# Shaping a minibinder against ClpS

The starting design was a 65-residue minibinder that rested two helices and two loops against ClpS, the ATP-dependent Clp protease adapter protein of Syntrophus aciditrophicus. Every structure and binding outcome here was predicted by a model, and none was measured.

Target sequence: MQNETDVIKNFDQELNIEWEDKVMEPRMYRVILHNDHYTTMDFVVQILMTIFHKPAAQATRIMLDVHRKGQGVCGVYTYDIASTKIAQVHFMARQNEYPLRCSMDEV

Starting binder: QRIIFGNEEITEEELRAIERLAELDIGFSPEELEEIVRDAKKPNHFFFPSALEFLEFLIRVAENQ

Here is the predicted structure of the unmutated complex.
Amino acid sequence: MQNETDVIKNFDQELNIEWEDKVMEPRMYRVILHNDHYTTMDFVVQILMTIFHKPAAQATRIMLDVHRKGQGVCGVYTYDIASTKIAQVHFMARQNEYPLRCSMDEV
Amino acid sequence: QRIIFGNEEITEEELRAIERLAELDIGFSPEELEEIVRDAKKPNHFFFPSALEFLEFLIRVAENQ
């Protein structure tokens, strides 16, 4: 008469495993800048230095990736942080009348 | 005198700016800076007021470090 007890123990054990996995491994997102024909190169470098905290040389290399390849990765963050940085980019860009677009995708 | 690399010409003013940036040692090699200038002169790229203006922006950033 131990089948029901065994099922309950396996269920609890499996739930605990899934809870630990979910807590210990949050989903991460790449934040991506996209090329356009109106945003200036110096503004993009400024965004990368101020919002994404990149040193000037690295900010310039990321900007060149956007320029050369159509897009470039700004960093990898949790969902809430990535979402905040995207909003900050869009706010600053629109204040300066630039159409610069920033997005995220799951790593 | 102008120096030609591939299809794009690098001016003497641009070379001087590249040398100033290399002296400021912010992590760019002269070769990387030449690539930036050549990219700035190609069609189909980000809006670019001029390669020299961008180098001067980088010099100002480097001088404020």

The binder's second helix lay beside target residues R61, L64, H67 and R68, while F28, in the preceding loop, leaned on the target's A57 and T60. The third helix set F54, F57 and I61's predecessor, V61, against a largely nonpolar target surface that included M41, V45 and M49. Between these helices, a central loop tucked F46 among the target's N35, D36, V44 and V66.

Each trial made one or two mutations in the incumbent, the best binder so far.

## The second helix and its flanking loops

Trial 1 combined I26F and E35S. I26 had only grazed target A57, and E35 had been just as loosely involved with target R68. The modelled interaction got weaker. The new ring merely skimmed target A56, A57 and T60, and the serine stayed peripheral. The binder also shifted, taking I36 off target L64, so the pair may have disturbed existing packing for little return.

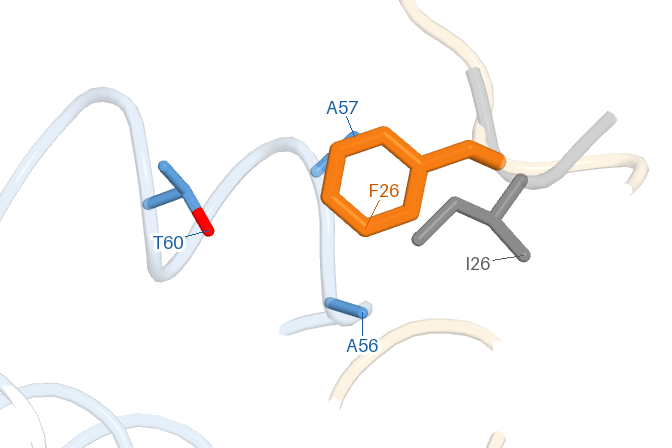
I26F near target A56, A57 and T60, with the old side chain in gray, the new one in orange and target residues in blue. Dashes in these pictures mark polar contacts in a single prediction; the discussion ignores those that don't recur across predictions.

Trial 2 made A40I and F48Q, at two positions without a consistent hold on ClpS. By the model, this design was more likely to bind, and it became the incumbent. Both new side chains lay against target M41, and Q48 hydrogen-bonded to the backbone of target M41 and D42. Isoleucine offers more nonpolar surface than alanine, and glutamine can pair with backbone groups as phenylalanine cannot. Either or both could explain the gain.

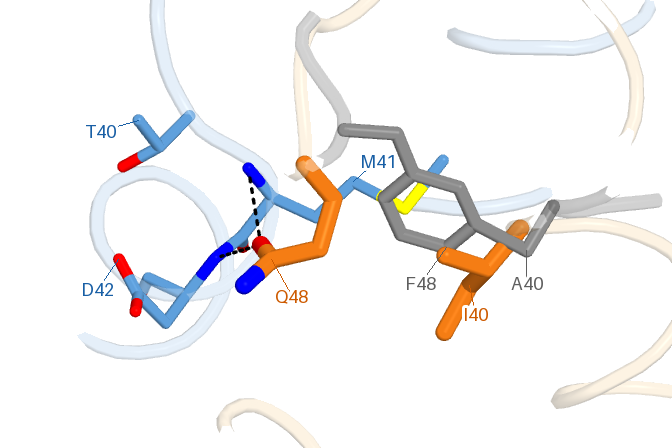
F48Q and A40I beside target T40, M41 and D42.

In trial 3, I40V shortened the residue resting on target M41, and L58V shortened one that brushed target T60. Predicted binding weakened. Each valine kept its predecessor's contact, but Q48 lost its hydrogen bonds to the target backbone and F54 came off target D42. Those indirect losses may have been the cost, though neither mutation can be singled out.

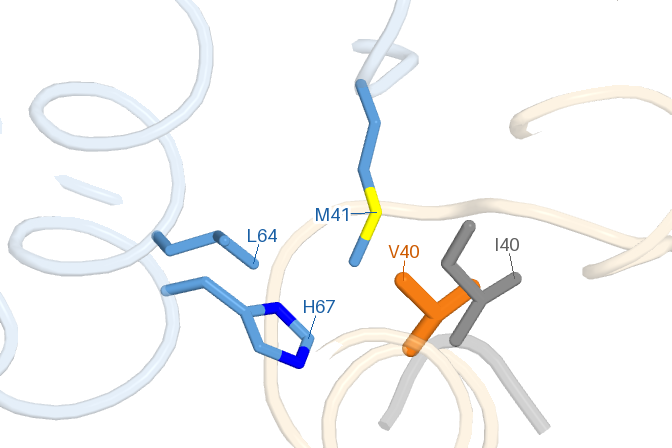
I40V with target M41, L64 and H67.

## Around the target's two helices

Trial 4 tested F57K, replacing a third-helix ring that covered target D42 and V45. The model judged the result less likely to bind. Lysine formed a salt bridge with target D42 but let go of V45, and the binder's E53 ended up near the like-charged D42. The new charge pair apparently could not repay the lost nonpolar packing.

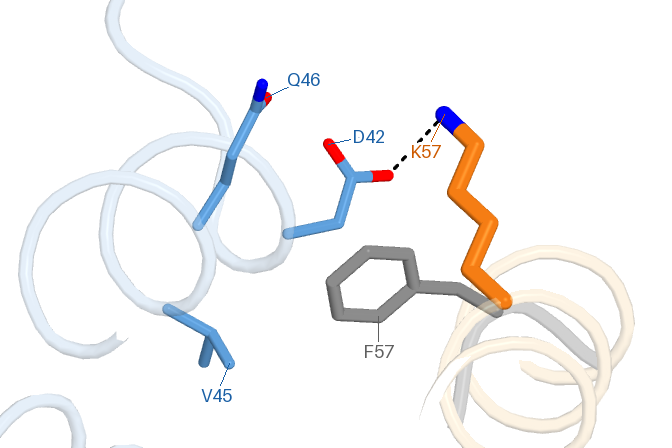
F57K with target D42, V45 and Q46.

Trial 5 exchanged the isoleucine against target M41 for its isomer, through I40L. The modelled interaction became slightly weaker. Leucine reached target H67 as well as M41, but the binder moved, and F46 lost touch with target T39, M41 and V44. Moving a side chain's branch point seems to have been enough to unsettle the central loop.

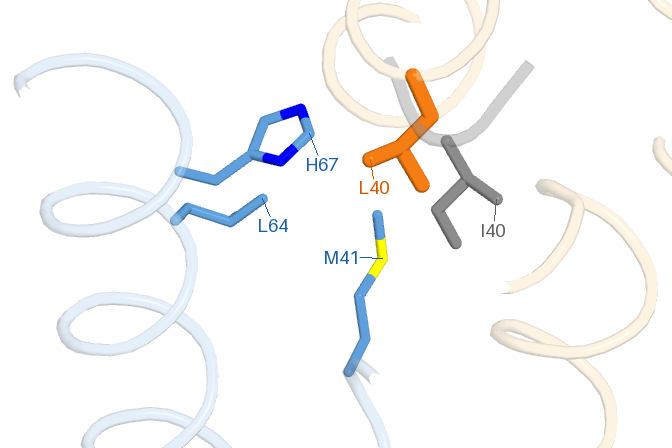
I40L among target M41, L64 and H67.

Trial 6 paired F28V with Q48N. F28 had rested on target A57 and T60, while Q48 had bonded to the backbone of target M41 and D42. This design was far less likely to bind, by the model. It could not be placed reliably on ClpS, leaving no trustworthy contacts to interpret. Shortening both side chains may have removed two footholds at once.

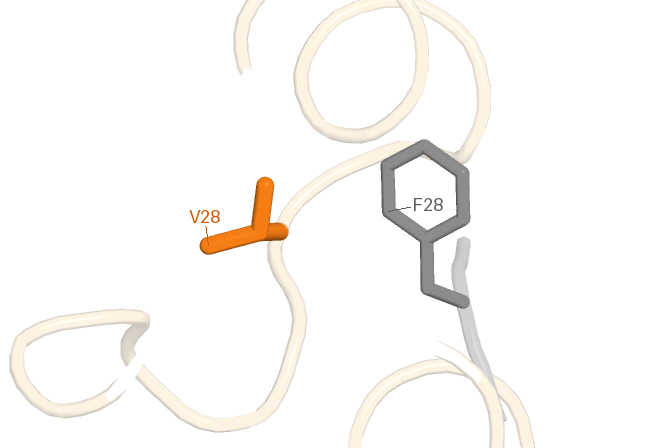
F28V, with the old binder laid onto the new pose and no target residue near enough to draw.

Trial 7 introduced D39A and F57S, where D39 had made a salt bridge with target R68 and F57 had covered target D42 and V45. The modelled interaction got much weaker. Both small replacements made only glancing contacts, and the loosening spread: G27 lost its hydrogen bond to target R61, and I36 left target L64. Giving up a charge pair and an aromatic contact together probably undermined both helices' hold.

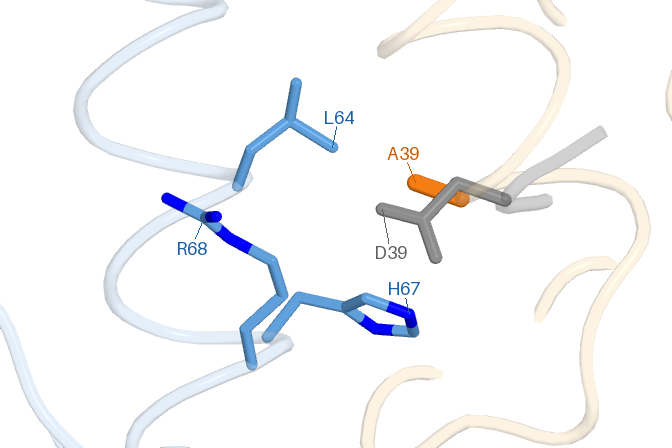
D39A near target L64, H67 and R68.

Trial 8 brought F28M, at the contact with target A57 and T60, together with I36F, at the contact with target L64. Binding became less likely in the prediction. Methionine kept the old partners, and F36 spread across target T60, M63 and L64. However, Q48 lost its bonds to the target backbone and F47 left target Y38, suggesting that extra packing here came at the central loop's expense.

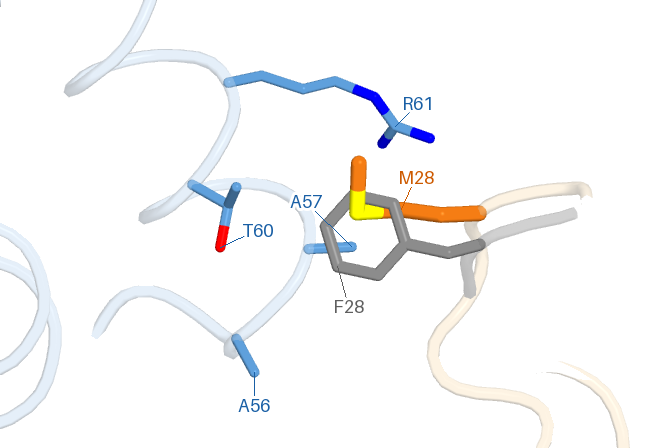
F28M beside target A56, A57, T60 and R61.

Trial 9 enlarged two side chains with F28W and V61L. The originals had touched target A57 and T60, and target M49, respectively. The computed interaction weakened. Tryptophan added contacts with target R61 and L64, and leucine added target A56, yet Q48's bonds to the target backbone disappeared again. A wider footprint may have been worth less than those precisely aligned bonds.

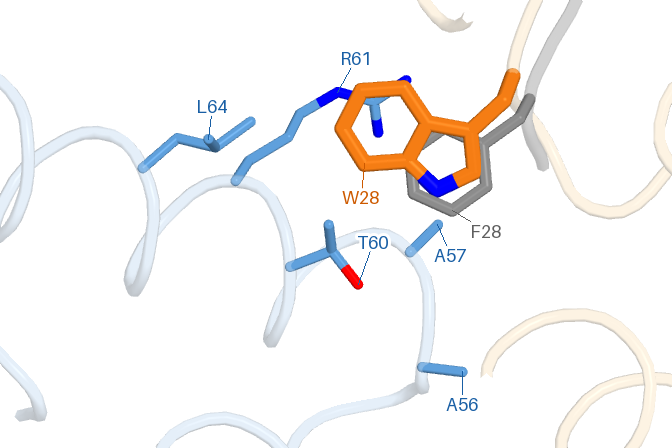
F28W with target A56, A57, T60, R61 and L64.

Trial 10 returned to the ring over target D42 and V45 with F57N. By the model, the variant was less likely to bind, so the trial 2 design remained the incumbent. Asparagine hydrogen-bonded to target D42 but did not cover V45. As with lysine, a polar partner for the aspartate seemed a poor exchange for a broad hydrophobic face.

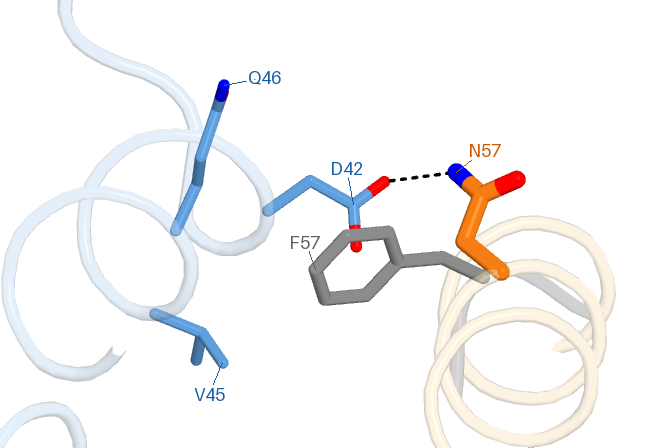
F57N next to target D42, V45 and Q46.

## The central loop and the third helix

Trial 11 made H45G, removing a side chain that had leaned on target H67. The modelled interaction got much stronger, and this design took over as incumbent. The backbone of G45 hydrogen-bonded to target H37, while the backbones of F46 and D39 gained bonds to target N35 and H67, respectively. Glycine permits backbone angles that other residues disfavor, which plausibly let the loop settle into a better bonding position.

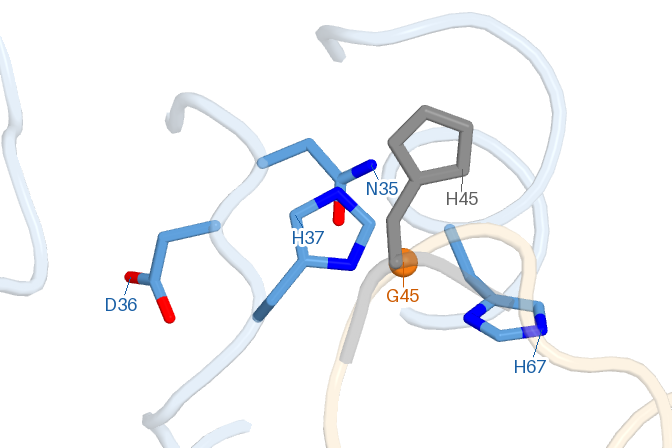
H45G with target N35, D36, H37 and H67.

Trial 12 combined E12P and F57T. E12, in the first helix, had no lasting target contact, whereas F57 now lay across target D42, V45 and Q46. The model rated binding less likely. Proline stayed out of the interface, and threonine only grazed target D42. The loss fitted the other replacements of F57, although proline could also have affected its helix.

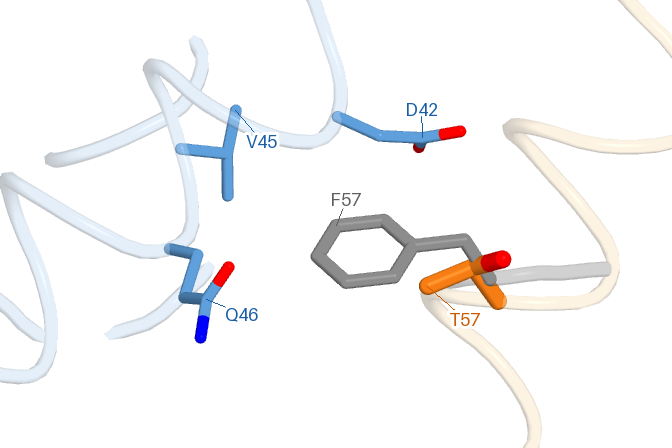
F57T near target D42, V45 and Q46.

Trial 13 tried V61I, adding a carbon to the side chain against target M49. Predicted binding was essentially unchanged, and the incumbent stayed. Isoleucine met the same methionine. Elsewhere, hydrogen bonds to target H67 appeared while Q48 lost its bond to the backbone of target D42. The position seemed to accept either branched residue.

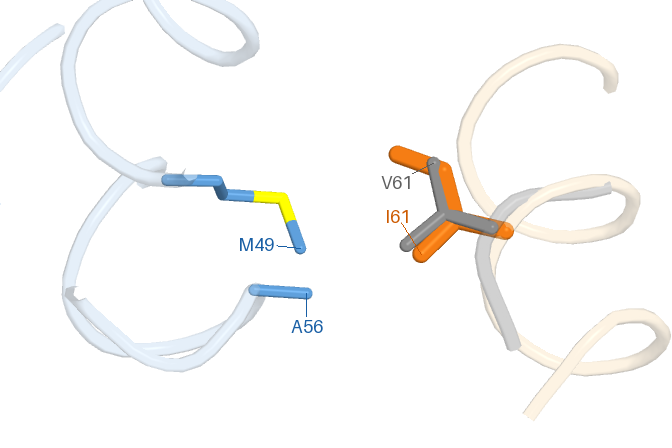
V61I beside target M49 and A56.

## The target helix from A56 to R68 and the neighboring loop

Trial 14 made K42L at a loop residue that just brushed target H67. The modelled interaction grew weaker. Leucine was equally marginal, so its own contacts did not explain the result. The effect may have been indirect, since D39 lost its backbone bond to target H67 and F47 slipped off target Y38.

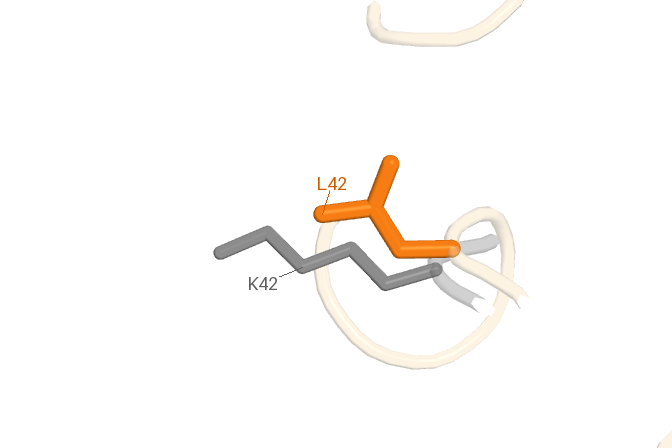
K42L, with no target residue close enough to be shown.

In trial 15, F28E put a charge in place of the ring on target A57 and T60. The design came out less likely to bind, by the model. Glutamate found no stable partner, and the binder adopted a different pose. An alanine and a threonine probably offered too little compensation for drawing a carboxylate out of water.

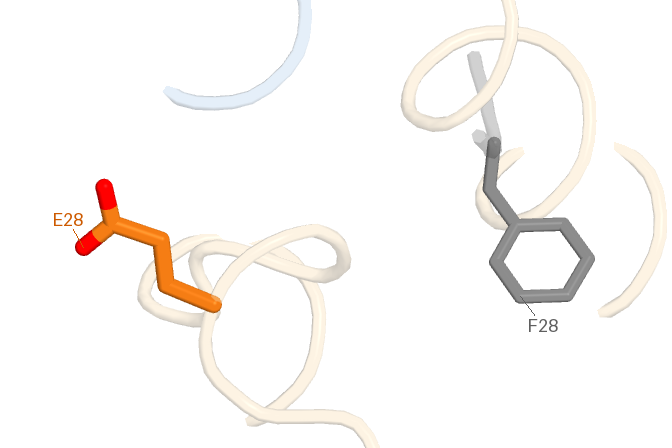
F28E, with the old binder superimposed on the new pose and no target residue within drawing range.

Trial 16 joined D39E to V61I. D39 had held target R68 through a salt bridge and target H67 through a backbone hydrogen bond, and V61 had touched target M49. The modelled interaction strengthened, and both mutations were carried forward. E39 kept the backbone bond and lay against target R68 in place of the salt bridge, I61 stayed on target M49, and the backbone of K42 gained a bond to target H67. Because V61I alone had changed little, the longer glutamate probably made the difference, by itself or together with the isoleucine.

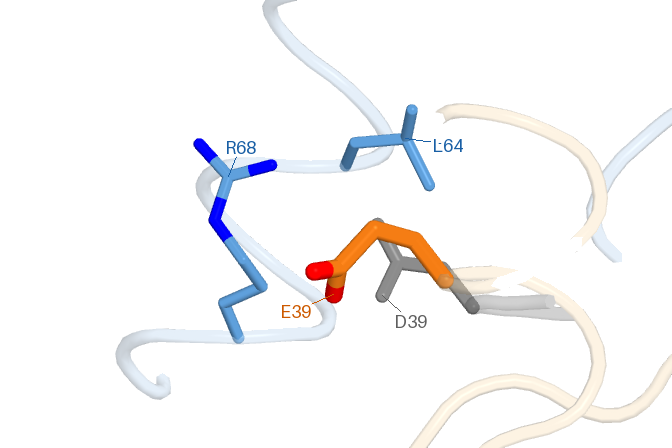
D39E alongside target L64 and R68.

Trial 17 changed the central loop with N44G and F47K. N44 had rested against target H67, and F47 had made backbone-to-backbone hydrogen bonds with target T39 and M41. The model found this design about as likely to bind as the incumbent, which was retained. K47 preserved those bonds and lay along target Y38 and T40. The backbone of G44 bonded to target H67, but E39 and K42 lost their bonds to it, and Q48 lost its bond to target M41. Gains and losses may have cancelled.

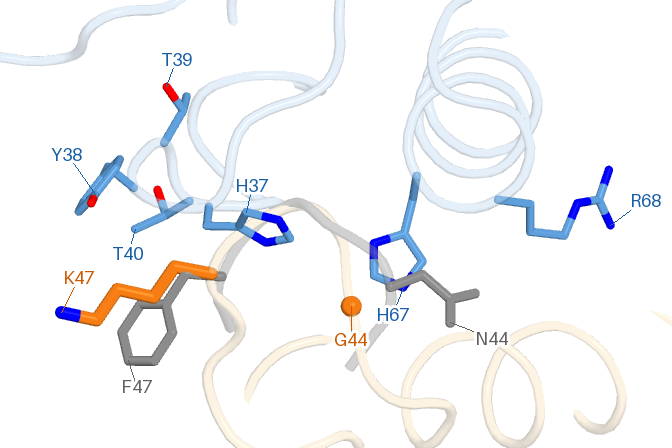
F47K and N44G with target H37, Y38, T39, T40, H67 and R68.

Trial 18 combined E23K, at a first-helix position with no persistent target contact, and N44I, at the residue against target H67. Binding became slightly more likely, by the model, making this the new incumbent. I44 lay against target H67 and R68 and bonded through its backbone to target N35, while F47 regained target Y38. K23 remained outside the interface. The contacts point toward I44, but a longer-range effect of the charge reversal cannot be excluded.

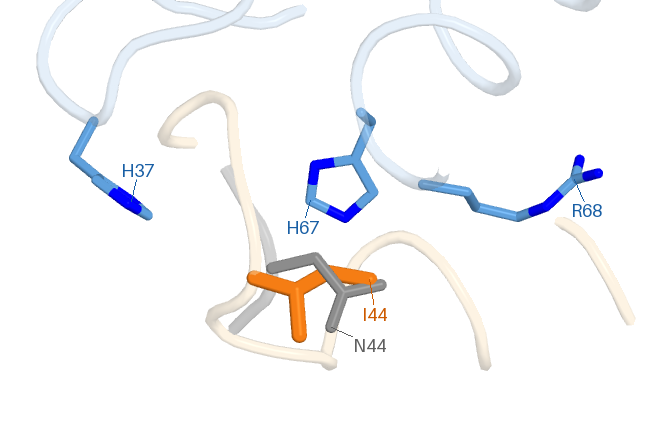
N44I near target H37, H67 and R68.

## The whole interface

The trial 18 design was the best overall, carrying E23K, D39E, A40I, N44I, H45G, F48Q and V61I. Its interface was predicted with confidence, and its modelled interaction was far stronger than that of the starting design.

Final binder: QRIIFGNEEITEEELRAIERLAKLDIGFSPEELEEIVREIKKPIGFFQPSALEFLEFLIRIAENQ

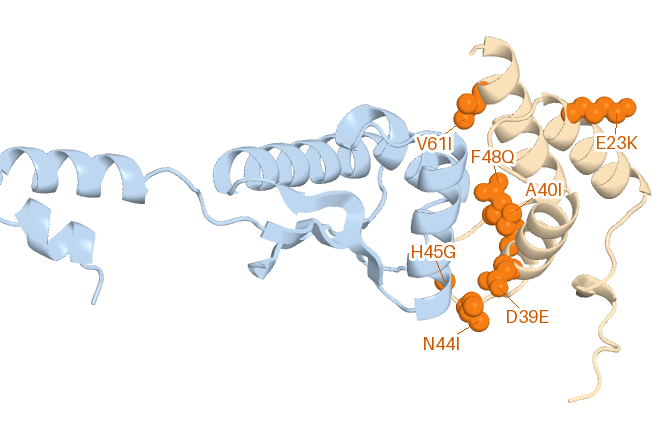
The final complex, with the target in pale blue, the binder in pale orange and side chains that differ from the start as orange spheres.

Against this target, the predictions favor a central loop that seats F46 among target N35, D36, M41, V44, M63, V66 and L100 and surrounds it with backbone hydrogen bonds. Glycine at binder position 45 gave the clearest single gain. Glutamine at 48 reaches the backbone of target M41 and D42, and several designs with weaker predicted binding had lost those bonds. Binder position 47 appears to contribute largely through its own backbone.

Around that loop, the predictions favor phenylalanine at binder positions 28 and 57, covering target A57 and T60 on one side and target V45 on the other. Binder F54 spans both target helices, though it was never varied. Isoleucine suits binder positions 36, 40 and perhaps 44, position 61 takes valine or isoleucine, and glutamate at 39 fits beside target H67 and R68. The changes to avoid are polar replacements for binder F57, a negative charge at 28 and leucine at 42, along with added bulk that gains local contacts while costing the central loop its hydrogen bonds.